# Side-chain replacements in a nanobody designed against a Microbacterium nuclease

The starting design was a 126-residue nanobody (VHH) modelled against a nuclease from Microbacterium, possibly just one domain of that protein.

Target: MSDNVIREVLPMQRAVVSAWPSAWIDALAMCADADGVALVTLAGERILLDARVRLGAGEPVAFHPVAEVLAVGGELIRARRR

Starting binder: EVQLVESGGGLVQAGDSLRLSCTASGRTLSTYLTAWFRQAPGKEREFVSVINLSSGYTDYADSVRGRFSISADSAKNTVYLQMNSLKPEDTAVYYCAVLVRPIAEGEIPPPSEVHWGQGTQVTVSS

This is the structural model for those sequences.
């Protein structure tokens, strides 16, 4: 069944995103496996996330490091930084 | 709009080296994150290597670390992937990709776009 509850963004995360929209950073998915997602940011930093999402390598995403929210195709997903 | 052309692929034997090139037209690569990906038949595309010329950052997939080296020539607007000690499992179509312009606005930003080259075939025979 769907694990949408685990992926859903919390009300506080939405509030942080709304208050601080300039913090979004662009990234590419390096890989995704059963344990998480690896991103490389536009500035060239590797970020490892715990997120319930499947991403193909090279998929463009945005990450909000303050809220710990991943944006994929216009969908917000909870994404805890390791 | 940026356009990317890969070159340098070919058929080689295990243990050989190849150098791939990715040349951008109309835009400088120094303002973009440039990456190599590869896709073998019947498999999902996988990350190989990445470079950001502004910061000096480079990175590699574990499967190629120590064997592949990414570099750039800004004057030629070209990024290279030097592939040493090639193995049959390196056989794939290699794609150059760039992440264009950051999207730093709005509650739900539209995703950035990745521009892909057409790919260059690398075949490593055992």
């Amino acid at each position: 069944m769907s694990d949408n509850v685990i992926r859903e963004v919390l009300p506080m995360q939405r509030a942080v995103v709304s208050a601080w929209p300039s913090a979004w950073i662009d990234a590419l998915a390096m890989c995704a496996d059963a344990d998480g997602v690896a991103l490389v940011t536009l500035a060239g930093e590797r970020i490892l996330l715990d997120a319930r999402v499947r991403l193909g390598a090279g998929e463009p995403v945005a990450f909000h490091p303050v809220a710990e929210v991943l944006a994929v195709g216009g969908e917000l997903i909870r994404a805890r930084r390791r | 709009e940026v356009q990317l052309v890969e070159s340098g692929g070919g058929l080689v034997q295990a243990g050989d080296s190849l150098r791939l090139s990715c040349t951008a037209s109309g835009r400088t690569l120094s303002t973009y994150l440039t990456a190599w990906f590869r896709q073998a038949p019947g498999k999902e595309r996988e990350f190989v290597s990445v470079i950001n010329l502004s910061s000096g950052y480079t990175d590699y997939a574990d499967s190629v670390r120590g064997r592949f080296s990414i570099s750039a020539d800004s004057a030629k607007n070209t990024v290279y992937l030097q592939m040493n000690s090639l193995k049959p499992e390196d056989t794939a179509v290699y794609y150059c990709a760039v992440l264009v312009r950051p999207i730093a606005e709005g509650e739900i930003p539209p995703p950035s776009e990745v521009h892909w080259g057409q790919g260059t075939q690398v075949t490593v025979s055992s």

Numbering is sequential along each chain and follows no antibody scheme. All structures and binding outcomes here came from computed models of the complex, and none was measured.

The binder lay across a largely hydrophobic set of target strands. Its L33, V50, Y57 and L99 covered the patch around target L28, V40 and L42, while its framework residues F37, F47 and W116 met target A57, G58 and M30. CDR3 reached out to target W24, A71 and L76. Binder D59 formed a salt bridge with target R46, although the like-charged binder R65 was also nearby.

Each candidate was built from, and compared with, the best design up to that point, which I call the incumbent.

## Y57->A

Binder Y57, in CDR2, rested against target V40 and G44 and hydrogen-bonded to the G44 backbone. With alanine there, predicted binding went down relative to the incumbent. The candidate could not be placed reliably on the target. A methyl group probably left bare the surface that the ring had covered.

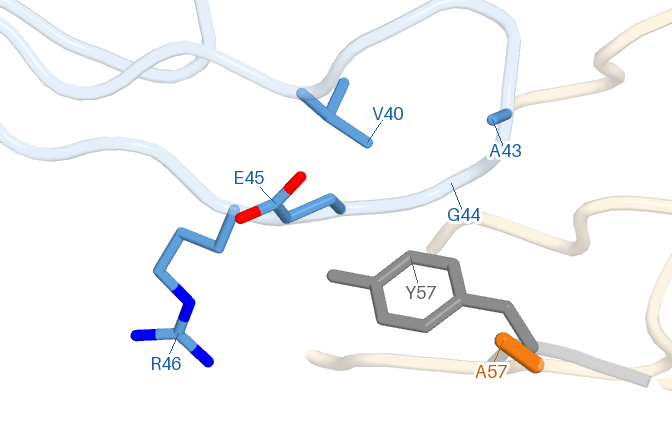
Y57->A overlaid on the earlier pose near target V40, G44 and R46, with the old side chain gray, the new one orange and target residues blue. Here and below, any dashes link polar atoms that lie close in one sampled model; only those that persist from model to model count as bonds in the text.

## Y57->T

Threonine offered a small, branched side chain with a hydroxyl in place of the same tyrosine over target V40 and G44. Predicted affinity was compromised, and the binding position was again uncertain. A hydroxyl so close to the main chain presumably could not stand in for tyrosine's reach and flat surface.

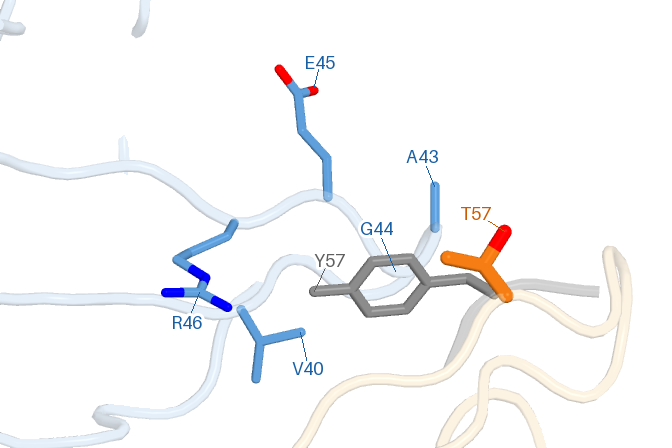
Y57->T superimposed on the earlier pose, with target V40 and A43 through R46.

## D59->A

Binder D59, also in CDR2, was the salt-bridge partner of target R46. Replacing it with alanine was expected to weaken binding. No dependable complex emerged. Removing the carboxylate likely cost the ion pair and also left target R46 facing binder R65 with less negative charge to offset them.

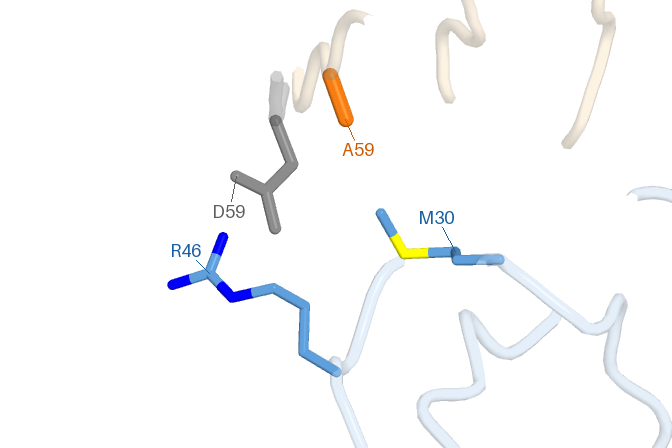
The D59->A site beside target M30 and R46.

## L33->K

Binder L33, in CDR1, sat among target L28, V40 and L42. In the model, the lysine variant engaged the target less strongly than the incumbent did, and its orientation was poorly defined. Burying a charge among aliphatic side chains is costly, which may have added to the loss of leucine's shape.

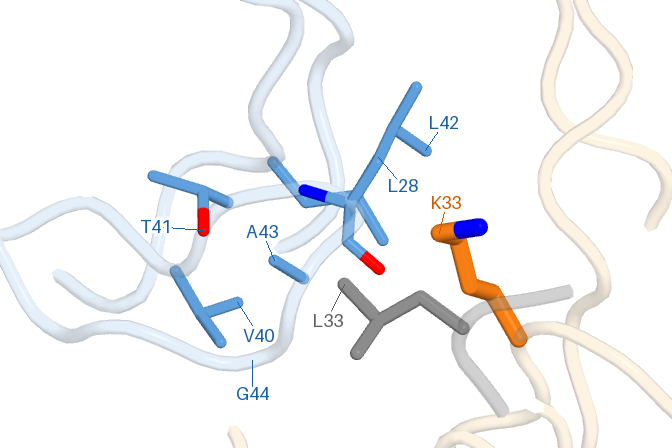
L33->K with target L28 and the stretch from V40 to G44.

## L99->S

Binder L99, in CDR3, lay against target D26, A27, L28 and L42. Between the serine candidate and the incumbent, the predicted advantage went to the incumbent. The candidate found no convincing fit. Serine is short and polar, so it probably left a gap over the hydrophobic patch.

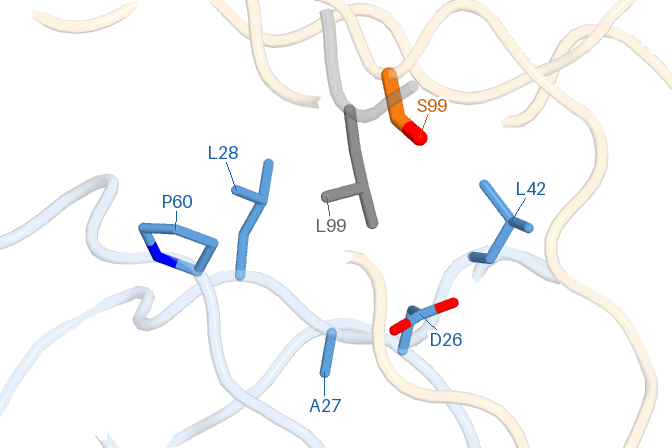
L99->S laid onto the earlier pose, among target D26, A27, L28, L42 and P60.

## I108->E

Binder I108, farther along CDR3, touched target G74 and L76. The binding outlook for glutamate was likely neutral, so the incumbent stayed. E108 kept no lasting hold on the target, while binder S112 picked up contact with target P60. The isoleucine's contact seemed dispensable, perhaps because a charge here could turn toward solvent.

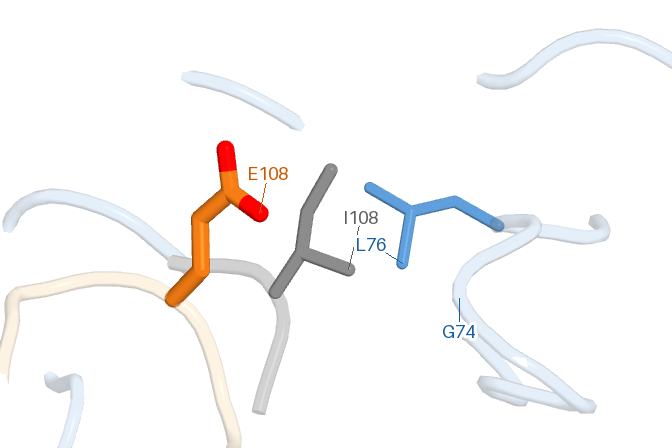
I108->E next to target G74 and L76.

## S112->D

Binder S112, in CDR3, hydrogen-bonded to target D26. Aspartate at this position lowered predicted binding relative to the incumbent. The model gave no trustworthy placement. Aspartate is larger than serine, normally cannot donate that hydrogen bond, and would probably have been repelled by the target's carboxylate.

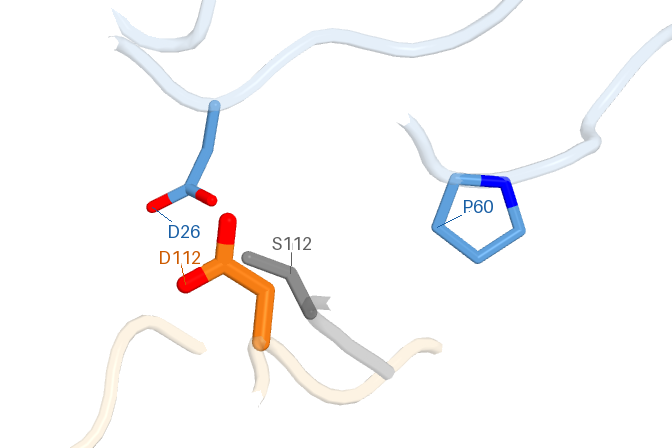
S112->D overlaid on the earlier pose, near target D26 and P60.

## L33->F

This replacement put an aromatic ring where binder L33 nestled against target L28, V40 and L42. Modelled affinity suffered, and the complex was left unresolved. Since phenylalanine is also hydrophobic, greasiness alone appeared insufficient. The broad, rigid ring may not have fitted the space that leucine filled.

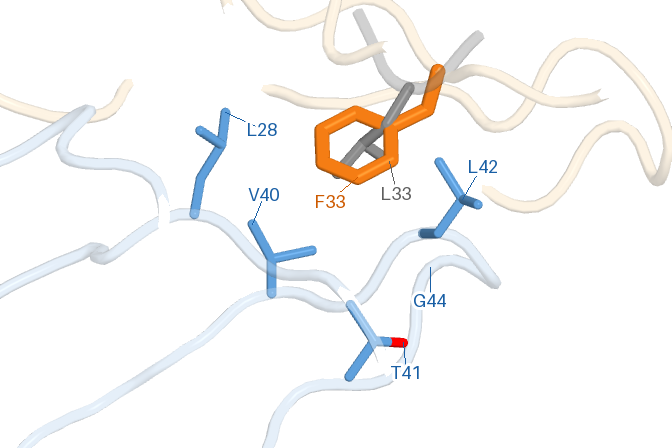
L33->F with target L28, V40, T41, L42 and G44.

## V50->L

Binder V50, in CDR2, made contact with target V40. Lengthening it to leucine was expected to weaken binding. No well-supported arrangement of the two proteins was found. Although chemically conservative, the replacement added a carbon and moved the branch point, which could have crowded a close fit.

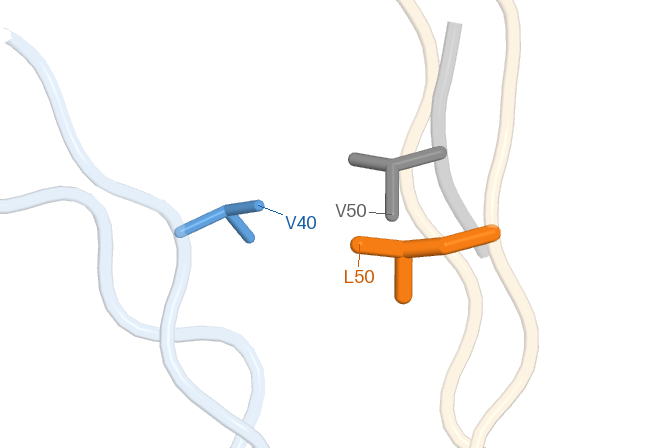
V50->L facing target V40.

## S112->L

Here leucine replaced the binder serine that hydrogen-bonded to target D26. The variant was predicted to engage the target less strongly than the incumbent, with no reliable docking position. Both aspartate and leucine added bulk and removed the hydroxyl, so this position seemed to prefer something small that could sit beside a carboxylate.

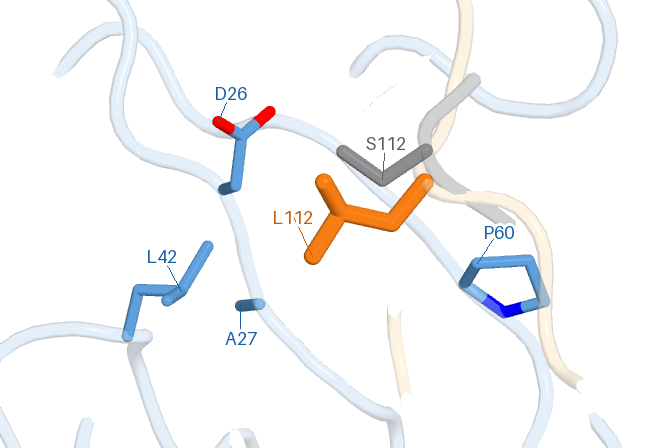
S112->L among target D26, A27, L42 and P60.

## L33->P

Proline was next in place of binder L33, the contact for target L28, V40 and L42. The computed comparison favored the incumbent, and the candidate's placement remained doubtful. Proline lacks leucine's reach and has no backbone NH, so it may have both underfilled the site and disturbed the local fold.

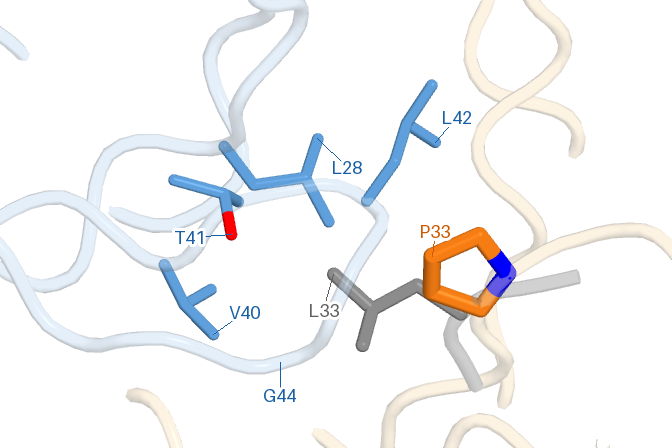
L33->P with target L28, V40, T41, L42 and G44.

## R101->P

Binder R101, in CDR3, only grazed target D26. The binding outlook for proline was strongly positive, a large predicted gain, and this candidate became the incumbent.

P101 settled against target L42, while binder L99 traded its contact with target D26 for one with P60. The arginine had apparently made little use of its charge. Proline probably extended the hydrophobic cover with a compact ring, and it may also have stiffened CDR3 in a suitable shape.

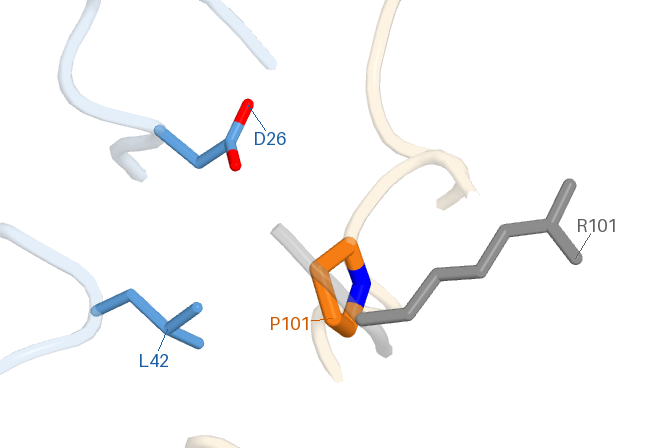
R101->P beside target D26 and L42.

## L33->Y

With P101 in place, tyrosine replaced binder L33 against target L28, V40 and L42. Predicted binding fell far below the incumbent's, and no credible pose was obtained. Tyrosine brought both ring bulk and a hydroxyl to a nonpolar site. Taken with lysine, phenylalanine and proline, this suggested a need for leucine's particular size and shape.

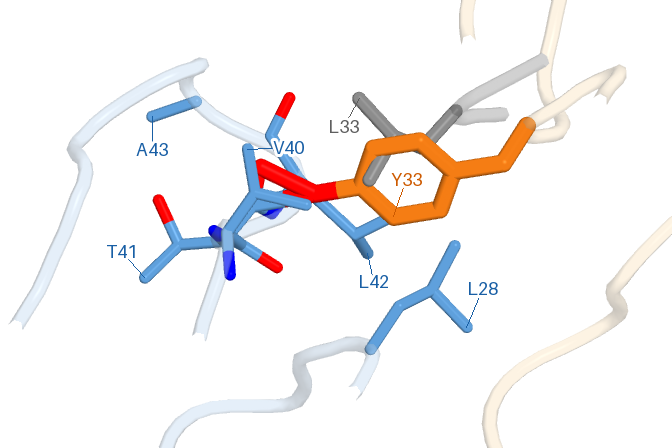
L33->Y with target L28 and V40 through A43.

## Y32->L

Binder Y32, in CDR1, had only a glancing contact with target L42. With leucine there, predicted affinity improved, and the candidate took over as incumbent, carrying P101 along. L32 had no consistent contact with the target, so the contacts did not explain the gain. An indirect effect on how the binder's loops sat together was one possibility.

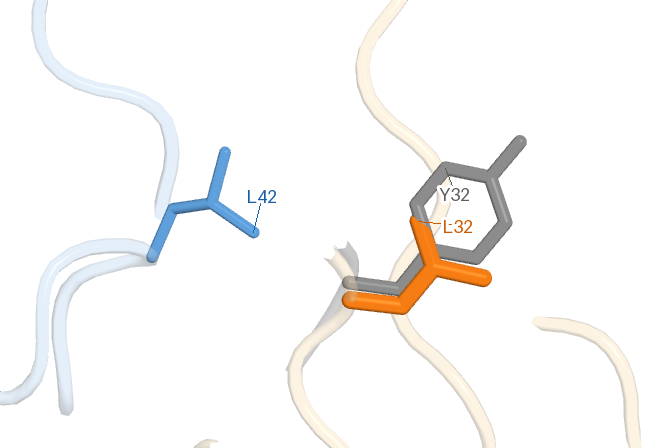
Y32->L near target L42.

## P102->A

Binder P102, in CDR3, just brushed target D26. Alanine was expected to improve binding, and it joined L32 and P101 in the new incumbent.

The backbone of A102 now hydrogen-bonded to target D26. Binder G106 also gained a backbone hydrogen bond to target W24, while binder Y60 lost one to target R46. Unlike proline, alanine has a backbone NH to donate, which likely suited the nearby aspartate. The extra flexibility may also have helped the loop settle against W24.

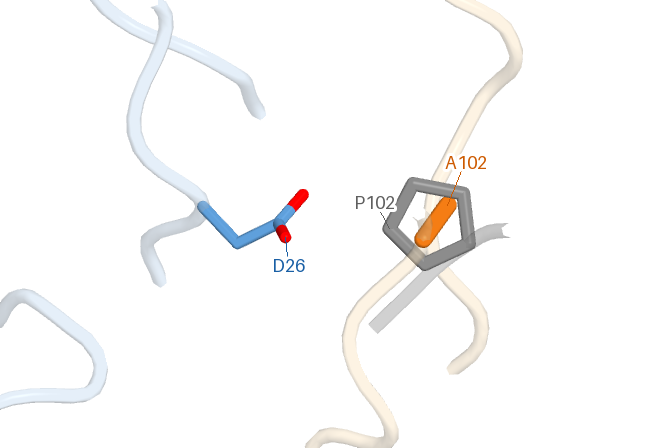
P102->A beside target D26.

## Y57->F

In the incumbent, binder Y57 still lay against target V40 and G44, though without its original hydrogen bond. The phenylalanine variant was modelled as engaging the target less strongly and was not kept.

F57 retained the ring's contacts, but the backbone hydrogen bond from binder G106 to target W24 disappeared. Together with the alanine and threonine results, this suggested that both ring and hydroxyl mattered, although the contacts did not show what the hydroxyl contributed.

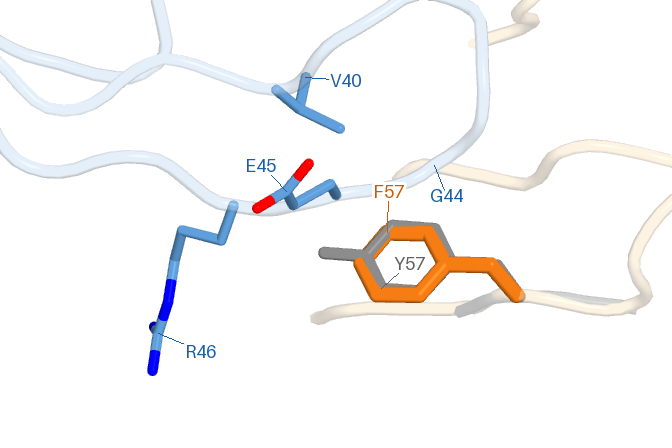
Y57->F with target V40, G44, E45 and R46.

## A104->R

Binder A104, in CDR3, leaned on target W24. Arginine against the incumbent was a predicted tie, so alanine stayed.

R104 kept the contact with W24, hydrogen-bonded to its backbone and formed a salt bridge with target D26. The cost of desolvating and immobilizing a long, charged side chain may have cancelled those additions. A richer set of contacts did not amount to better predicted binding.

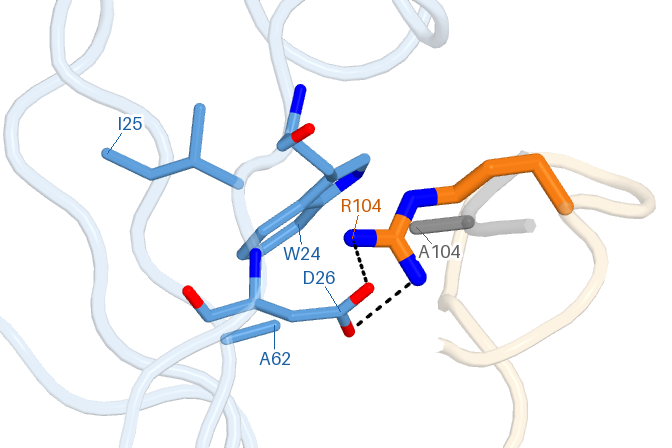
A104->R among target W24, I25, D26 and A62.

## S55->L

Binder S55, in CDR2, was only marginally in touch with target A43. The binding outlook for leucine was likely negative, and the incumbent stood. L55 did make nonpolar contact with A43, but binder G106 lost its backbone hydrogen bond to target W24. A small contact on a target loop may not have repaid a shift elsewhere in the interface.

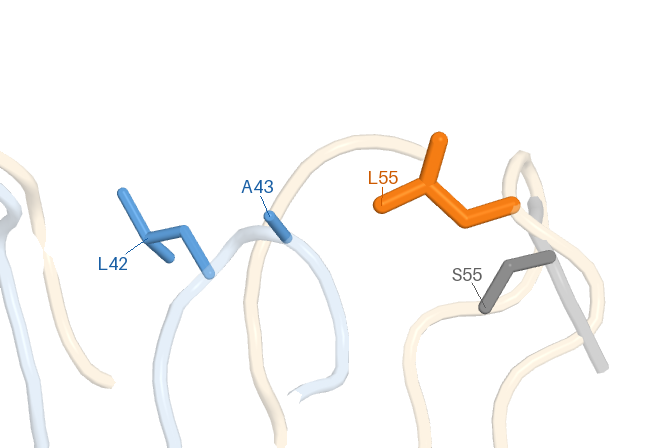
S55->L next to target L42 and A43.

## T31->I

Binder T31, in CDR1, had no regular contact with the target. Isoleucine there took predicted binding below the incumbent's and was not adopted.

I31 stayed clear of the target too, yet the bond between binder G106 and target W24 was again missing. Local contacts offered no explanation. That bond had now vanished with replacements at 57, 55 and 31, so it may have reported small changes in overall fit without itself causing the losses.

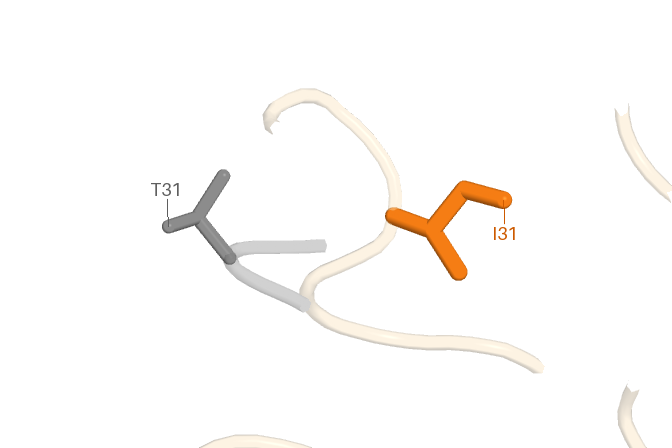
T31->I with the old binder laid onto the new pose, and no target residue near enough to draw.

## The final design

The best design overall was Y32->L + R101->P + P102->A. Its predicted binding was far better than the starting design's, with R101->P supplying the one large step, although the modelled interface was only moderately confident.

Final binder: EVQLVESGGGLVQAGDSLRLSCTASGRTLSTLLTAWFRQAPGKEREFVSVINLSSGYTDYADSVRGRFSISADSAKNTVYLQMNSLKPEDTAVYYCAVLVPAIAEGEIPPPSEVHWGQGTQVTVSS

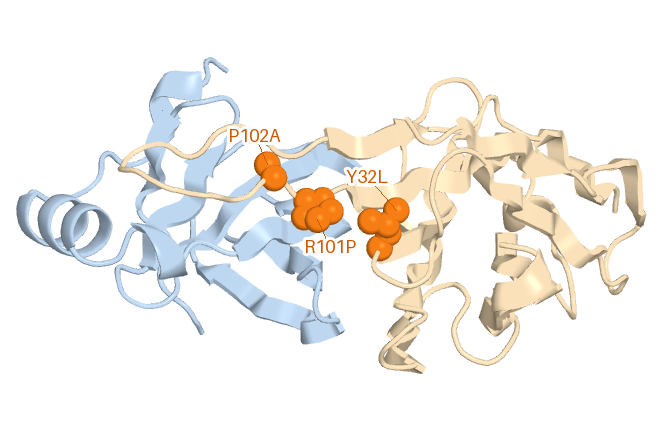
The final complex, with the target pale blue, the binder pale orange and the side chains that differ from the start as orange spheres.

## What this target wants from a binder

The predictions favored closely fitted hydrophobic cover over target L28, V40 and L42: leucine at binder 33 and 99, valine at 50 and tyrosine at 57. Proline at binder 101 extended that cover onto L42. Framework contacts with target M30, A57 and G58 persisted in the final model but were never varied.

At the polar sites, the predictions favored aspartate at binder 59 opposite target R46, and alanine at 102, whose backbone could bond to target D26. Serine at binder 112 was preferred to either larger replacement, though its own hydrogen bond was absent from the final model. Leucine was preferred at binder 32 for reasons that remained unclear. Binder 104 tolerated arginine and 108 tolerated glutamate, neither with a predicted gain.

The models argued against charge, aromatic rings or proline at binder 33, extra length at 50, smaller side chains at 57 or 99, and an acid or bulky group at 112. They also disfavored dropping the hydroxyl at 57 or the charge at 59, and adding hydrophobic bulk at peripheral positions 31 and 55.